# Designing an antibody against an AP2-like integrase domain

The binder, an antibody Fv, covered a patch of loops, short helices and strand edges rich in lysine and arginine. This surface belonged to an AP2-like DNA-binding integrase domain-containing protein from Actinomycetes. All structures, and all gains or losses of binding, were computed rather than measured.

Target: MKGSTFRRCACRNPETGKHYGQSCPKLSNKRHGVWNVRQELPADEDGNRRTFRRSGYASKTEAQADLDKVRALLAIPSDDDPEGRTRIGDLLASVAAKKEAIPDFEETKRRFRTGQSLTAHMTVSEWLDE

Starting binder: VH: QVQLVQSGAEVRKPGASVTVSCKTSGYTSDDDNVVWVRQAPGQGLEWMGVIDLYDGKTYFAQKFKGRVTLTRDTSTSTVFMELSSLRSDDTAIYYCAREVDADKSKDQVYAMVFWGQGTLVTVSS VL: DIVMTQSPLSLPVTPGEAASISCRSSQSLVDSKGDSALDWYLQKPGQSPQLLIYLASNRYTGVPHRFSGSGSGTEFTLKISRVEAEDVGVYYCMQSDVGYTFGQGTKVEIK

Structure prediction before any mutation:
């Protein structure tokens, strides 16, 4: 599954009025635009393709750190576990849609291995036991 | 202790192509730009193109689009600039420069801190 | 394309005197972070260029404090408070907001 970091801007070509997109001449300047994360996700249970997308990173380092976290979570299920891959895909799709913090790797791995919900917030009891 | 070492001087006839290499030693960052700049005899500096070492994307001065190709070999820390369809007014010293984070106290401040020694390319009939 | 215009193009100076070089851009160089994408380089005789000033006013590490840059947007100035013999060479401003463009250069020499 492909994932990348990239810069994007909202600049418009003054002759056409359309966004430049990736052809913006200012993108040679590494300070121009904002960094984005894109990572292909496992398909949902109906087979629809999904992508984790997040924008607004001030630097490549910040974007890459989040991409690395997402890719670590995607690696929790084995290659032989399509249902597990779908569960992680569901988690990350929800995180992207709700603009939430990317879940902790060790906590997600623990919940995955014990069959707990990946999207439940930690209760006071769970927090105190850990 | 960072060094950019360029390949040696070249002589070409009009219509030919030339490739100049630029190898970096003593350096570890993987997200710099490598900028190519030339200087004709007695003239100022002229930007040709740039390659982003992180993703391989290239940007060129309009004057050189279609004639300049920039490539990289990350395993040897080397960038290559090829200029095709050479003309006599392409006679110049060709520099590579590494655009790096010049100020760690600020957010991603890039400038051409390290420069190669220059490569003289002479185009004559 | 952005046009960068330097003046003067030739600047003979007496050692110990101040020197001032102007650089004008055909369009604003203010980048998306609010800084001016304007650098200054010195090319000493027979040498490759070296960075002096980045983002209009910031001295690069090791550059003597007699060098100062100022300006924003379209108008920029490099000043040398007391020129020394080692300061001879050609000074270039360069914009890096849209591609890269050098000014024509200002040759500083001892008279």
């Amino acid at each position: 599954m492909k994932g990348s970091t990239f810069r994007r801007c909202a600049c418009r070509n003054p002759e056409t009025g359309k966004h430049y997109g990736q052809s913006c001449p200012k993108l040679s300047n590494k300070r121009h635009g904002v960094w984005n994360v894109r990572q292909e996700l496992p398909a949902d249970e109906d087979g629809n393709r999904r992508t984790f997308r997040r924008s607004g990173y001030a630097s490549k380092t910040e974007a890459q750190a989040d991409l690395d976290k997402v890719r670590a979570l995607l690696a929790i299920p084995s290659d032989d576990d399509p249902e597990g891959r779908t569960r992680i895909g569901d988690l990350l799709a929800s995180v992207a849609a709700k603009k939430e913090a990317i879940p902790d790797f060790e906590e997600t791995k623990r919940r995955f291995r014990t069959g707990q919900s990946l999207t439940a917030h930690m209760t006071v009891s769970e927090w105190l036991d850990e | 202790q960072v060094q950019l070492v360029q390949s040696g001087a070249e002589v070409r006839k009009p219509g030919a192509s030339v490739t100049v290499s630029c190898k970096t030693s003593g350096y570890t960052s993987d997200d710099d730009n490598v900028v190519w700049v030339r200087q004709a005899p007695g003239q100022g500096l002229e930007w040709m193109g740039v390659i982003d070492l992180y993703d391989g994307k290239t940007y060129f001065a309009q004057k050189f689009k279609g004639r300049v190709t920039l490539t990289r070999d990350t395993s040897t820390s080397t960038v290559f600039m090829e200029l095709s369809s050479l003309r006599s007014d392409d006679t110049a010293i060709y520099y590579c420069a590494r655009e790096v984070d010049a100020d760690k106290s600020k957010d991603q401040v890039y400038a051409m801190v390290f420069w190669g020694q220059g490569t003289l390319v002479t185009v004559s009939s | 394309d952005i046009v960068m215009t330097q003046s003067p193009l030739s600047l003979p100076v007496t050692p110990g005197e101040a020197a001032s070089i102007s650089c004008r851009s055909s369009q604003s160089l203010v980048d998306s972070k609010g800084d001016s994408a304007l650098d200054w380089y010195l090319q000493k005789p027979g040498q490759s260029p070296q960075l002096l000033i980045y983002l209009a006013s910031n001295r690069y590490t090791g550059v003597p404090h007699r060098f100062s840059g100022s300006g924003s947007g379209t108008e920029f100035t490099l000043k040398i408070s007391r020129v020394e013999a080692e300061d001879v060479g050609v000074y270039y401003c360069m914009q890096s907001d849209v591609g890269y463009t050098f000014g024509q250069g200002t040759k500083v020499e001892i008279k």

Binder residues are marked HC (heavy chain) or LC (light chain) and numbered sequentially along each chain; unmarked residues are the target's. Each mutant was built on the template, the best design up to that point.

## 1. HC p.Tyr54Phe and LC p.Asp97Tyr

HC Tyr54 (CDR-H2) hydrogen-bonded to Thr5 and Gln64 and lay against Lys60. LC Asp97 (CDR-L3) salt-bridged Lys26 and hydrogen-bonded to Asn29. With both mutations applied, predicted binding stayed about flat, and the template stood.

HC Phe54 kept only the Lys60 packing, while LC Tyr97 packed and hydrogen-bonded with Lys26. The lost polar contacts seemed replaceable.

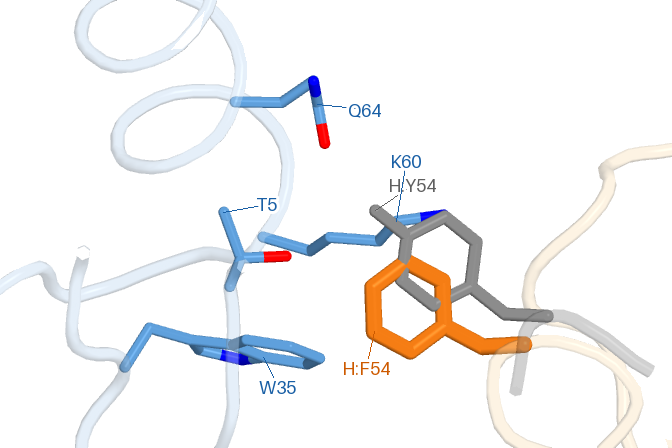
HC p.Tyr54Phe with Thr5, Trp35, Lys60 and Gln64; old side chain gray, new orange, target blue. These views use one predicted model apiece and draw its polar contacts as dashes; only those that persist from model to model count as bonds in the text.

## 2. LC p.Ser32Tyr

LC Ser32 (CDR-L1) hydrogen-bonded to the Arg31 backbone. Swapping in tyrosine gave a stronger predicted binder, which became the template.

The ring rested on His32 and Gly33. This added packing probably outweighed losing both serine's bond and a backbone bond from LC Ser96 to Asn29.

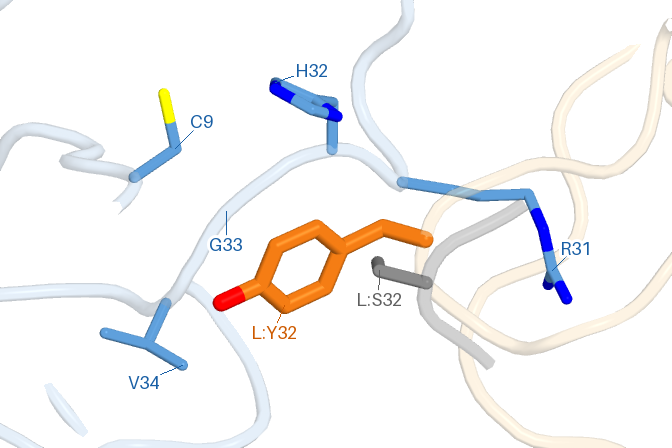
LC p.Ser32Tyr with Arg31, His32, Gly33 and Val34.

## 3. LC p.Asp31Asn and LC p.Leu55Pro

LC Asp31 (CDR-L1) formed a salt bridge with Arg31, which LC Leu55 (CDR-L2) only grazed. The computed verdict was a severely impaired binder, and it was dropped.

No reliable complex emerged. Asparagine removed a charge partner of Arg31, and proline may have distorted its loop; either could have been responsible.

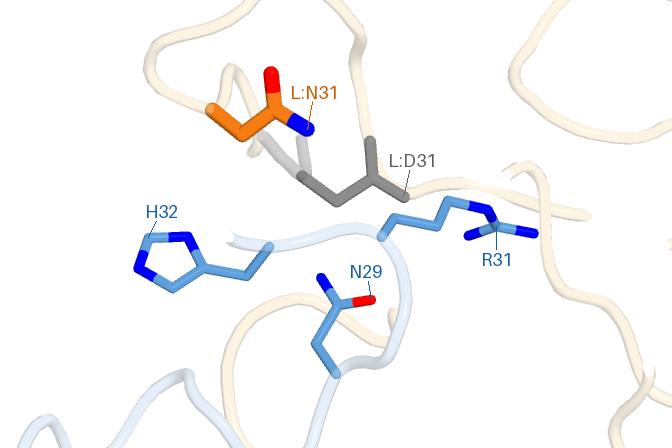
LC p.Asp31Asn with Asn29, Arg31 and His32.

## 4. HC p.Tyr110Asp and LC p.Tyr100Asp

HC Tyr110 (CDR-H3) lay against Lys30, and LC Tyr100 (CDR-L3) brushed Ser28. Compared with the template, this mutant showed a large loss of predicted affinity and was discarded.

Its placement on the target was uncertain. Even facing a basic surface, carboxylates apparently could not replace both rings, which may also have supported the binder's loops.

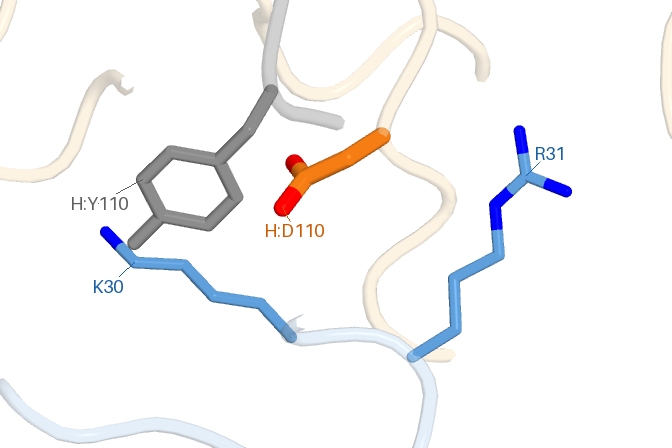
HC p.Tyr110Asp with Lys30 and Arg31.

## 5. HC p.Tyr54His and LC p.Val98Met

HC Tyr54 contacted Lys60 and Gln64, while LC Val98 (CDR-L3) sat against Pro25 and Lys26. Introducing the pair increased predicted affinity, and both were carried forward.

HC His54 packed against Lys60 and hydrogen-bonded to it. LC Met98 kept valine's partners, perhaps fitting them better through its length and flexibility. Neither mutation was tested alone.

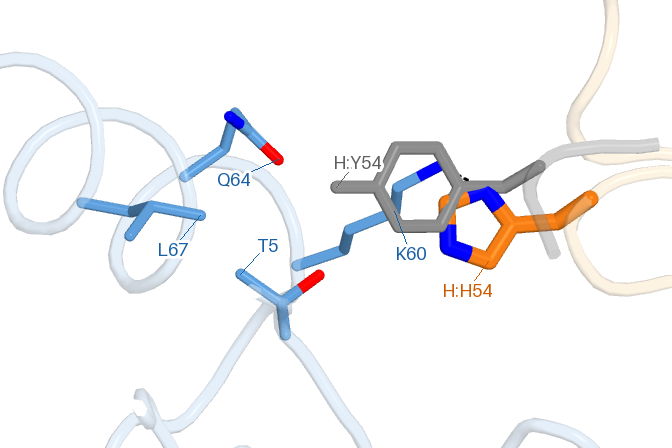
HC p.Tyr54His with Thr5, Lys60 and Gln64.

## 6. HC p.Asp32Ile and HC p.Asp52Gln

HC Asp32 (CDR-H1) scarcely reached Lys30, whereas HC Asp52 (CDR-H2) salt-bridged it. With these mutations, modelled binding went down, so the template was kept.

Both new side chains made only glancing contacts, and HC Asp31 stopped packing against Lys60. Removing two negative charges near Lys30 was a plausible cause.

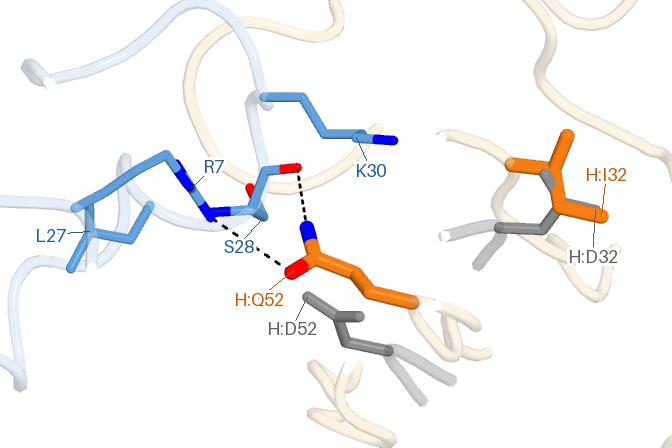
HC p.Asp52Gln and HC p.Asp32Ile with Arg7, Leu27, Ser28 and Lys30.

## 7. HC p.Asn33Arg and HC p.Asp52Ser

HC Asn33 (CDR-H1) packed against Lys30, the salt-bridge partner of HC Asp52. After both swaps, the mutant was predicted to bind much like the template, which remained.

HC Ser52 made no lasting contact, and HC Asp31 and HC His54 let go of Lys60. HC Arg33 packed against Lys30 despite their like charges and hydrogen-bonded to the Ser28 backbone, possibly compensating. The salt bridge was evidently not indispensable.

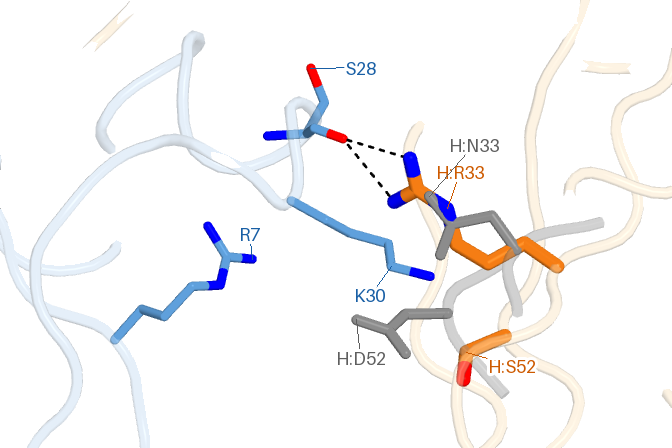
HC p.Asn33Arg and HC p.Asp52Ser with Arg7, Ser28 and Lys30.

## 8. HC p.Lys57Asp and LC p.Ser96Ile

HC Lys57 (CDR-H2) hydrogen-bonded to Gln22, and LC Ser96 (CDR-L3) lightly touched Asn29. The prediction was a badly impaired binder, which was set aside.

LC Ile96 gained a backbone bond to Asn29, but HC Asp57 lost Gln22. Three other contacts vanished: HC Asp52 with Lys30, HC Asp31 with Lys60, and LC Asp97 with Asn29. Such scattered losses suggested a shift across the interface.

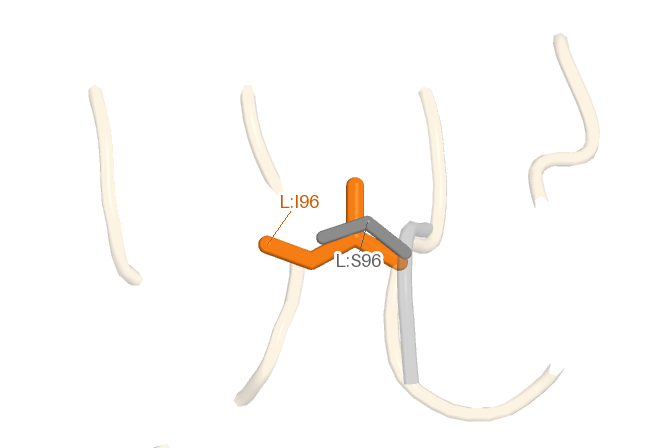
LC p.Ser96Ile, with no target residue near enough to draw.

## 9. HC p.Lys57Arg

HC Lys57 reached Gln22 with a hydrogen bond. Relative to the template, the arginine mutant showed essentially no change in computed affinity and was not adopted.

Arginine kept the bond and added some packing, so either long, basic donor seemed adequate.

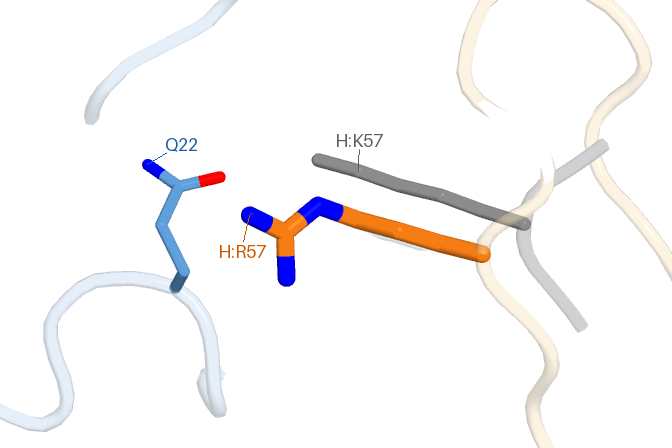
HC p.Lys57Arg with Gln22.

## 10. HC p.Asp52Arg

HC Asp52 paired with the charge of Lys30. Introducing arginine decreased predicted affinity, and the template stayed.

The salt bridge gave way to a positive charge near Arg7, probably a repulsive arrangement. HC Asn33 lost Lys30, and the hold on Lys60 loosened. New packing elsewhere, mostly from CDR-H3, did not make up the difference.

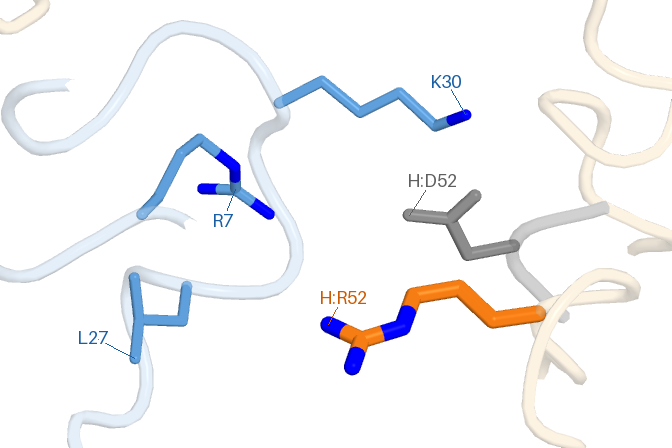
HC p.Asp52Arg with Arg7, Leu27 and Lys30.

## 11. LC p.Tyr32Ile and LC p.Met98Thr

LC Tyr32 covered His32, Gly33 and Val34, and LC Met98 lay against Pro25 and Lys26. With both replaced, predicted binding fell, and neither mutation was kept.

LC Ile32 merely skimmed Arg31, and LC Thr98 retained only Pro25. LC Lys33 also lost a bond to the Ala58 backbone and sat near the like-charged Arg31. The smaller, branched side chains probably lacked the necessary reach.

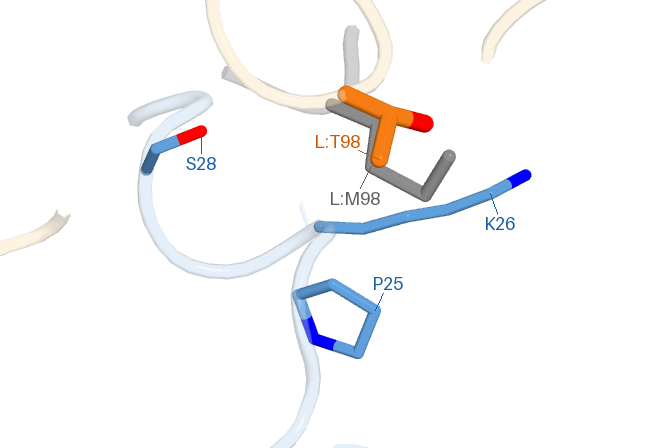
LC p.Met98Thr with Pro25, Lys26 and Ser28.

## 12. LC p.Asp35Glu

LC Asp35 (CDR-L1) made a second salt bridge to Arg31. Swapping in glutamate left expected binding about level, and the template was retained.

The longer side chain packed against Arg31 without the bridge, perhaps an even trade that preserved the negative charge nearby.

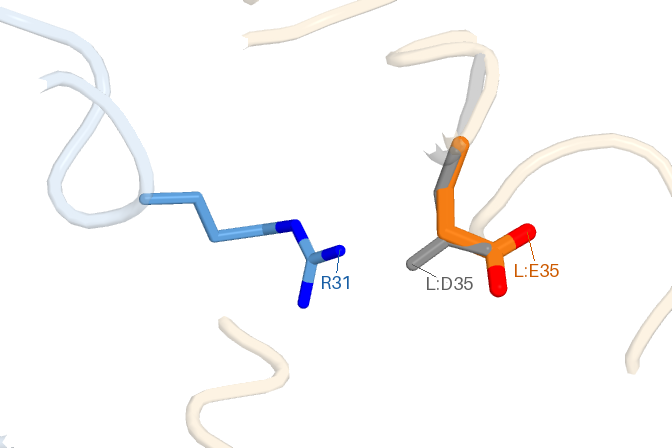
LC p.Asp35Glu with Arg31.

## 13. HC p.Asp52Tyr and LC p.Ser96Glu

HC Asp52 salt-bridged Lys30, while LC Ser96 just reached Asn29. The modelled verdict was an impaired binder, which was not pursued.

HC Tyr52 packed against Lys30 and bonded to the Ser28 backbone; LC Glu96 stayed marginal. HC Asn33 lost Lys30, and contacts with Lys60 thinned. An uncharged, bulky ring may have unsettled its neighbours, though the glutamate could have contributed.

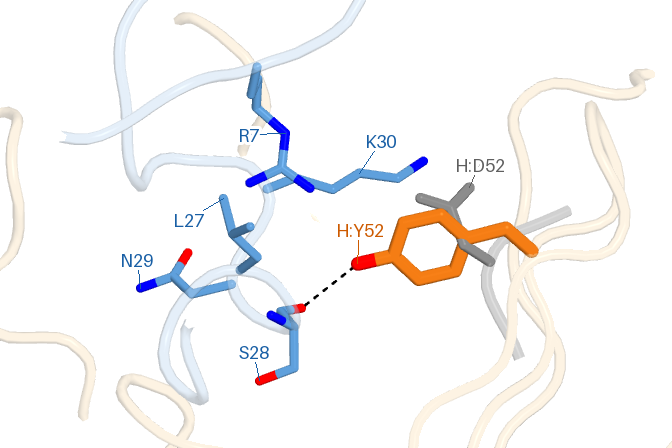
HC p.Asp52Tyr with Arg7, Ser28 and Lys30.

## 14. HC p.Asp107Pro and LC p.Asp97Val

HC Asp107 (CDR-H3) made a backbone hydrogen bond to Arg31, and LC Asp97 engaged Lys26 and Asn29. Against the template, this mutant showed a gain in predicted affinity and replaced it.

HC Pro107 had no stable target contact and LC Val97 only faint ones, although HC Tyr110 gained packing against Arg31. The contacts did not readily explain the gain; proline may have stiffened CDR-H3.

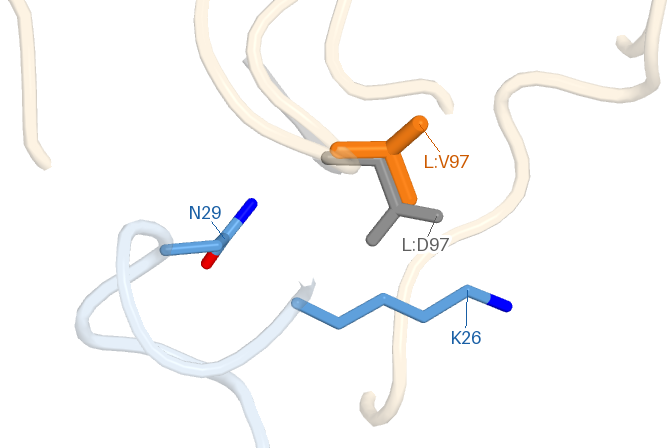
LC p.Asp97Val with Lys26 and Asn29.

## What the target wanted

Mutant 14 was the best design, combining HC p.Tyr54His and p.Asp107Pro with LC p.Ser32Tyr, p.Asp97Val and p.Val98Met. Its predicted binding far exceeded the starting binder's, though the interface was modelled with only moderate confidence.

Final binder: VH: QVQLVQSGAEVRKPGASVTVSCKTSGYTSDDDNVVWVRQAPGQGLEWMGVIDLHDGKTYFAQKFKGRVTLTRDTSTSTVFMELSSLRSDDTAIYYCAREVDADKSKPQVYAMVFWGQGTLVTVSS VL: DIVMTQSPLSLPVTPGEAASISCRSSQSLVDYKGDSALDWYLQKPGQSPQLLIYLASNRYTGVPHRFSGSGSGTEFTLKISRVEAEDVGVYYCMQSVMGYTFGQGTKVEIK

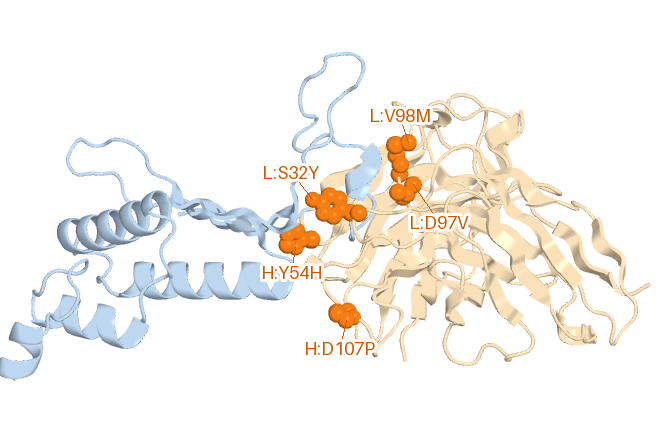
The final complex, with the target pale blue, the binder pale orange and the mutated side chains as orange spheres.

The predictions favored acidic partners for the basic centre of the patch. In the final model, HC Asp52 bridged Arg7 and Lys30, HC Asp31 bridged Lys60, and LC Asp31 and LC Asp35 bridged Arg31. Lys26 did not need an acidic partner.

They also favored broad packing around those charges: an aromatic ring at LC 32 over His32 to Val34, another at HC 110 against Lys30 and Arg31, and a long hydrophobic side chain at LC 98 against Pro25 and Lys26. A small polar ring at HC 54 suited Thr5, Trp35 and Lys60, and a long donor at HC 57 suited Gln22.

The clearest thing to avoid was positive charge at HC 52. On the evidence of paired mutations only, the predictions also disfavored neutralizing LC Asp31, shrinking LC Tyr32 and LC Met98, and putting aspartate at HC 57, HC 110 or LC 100.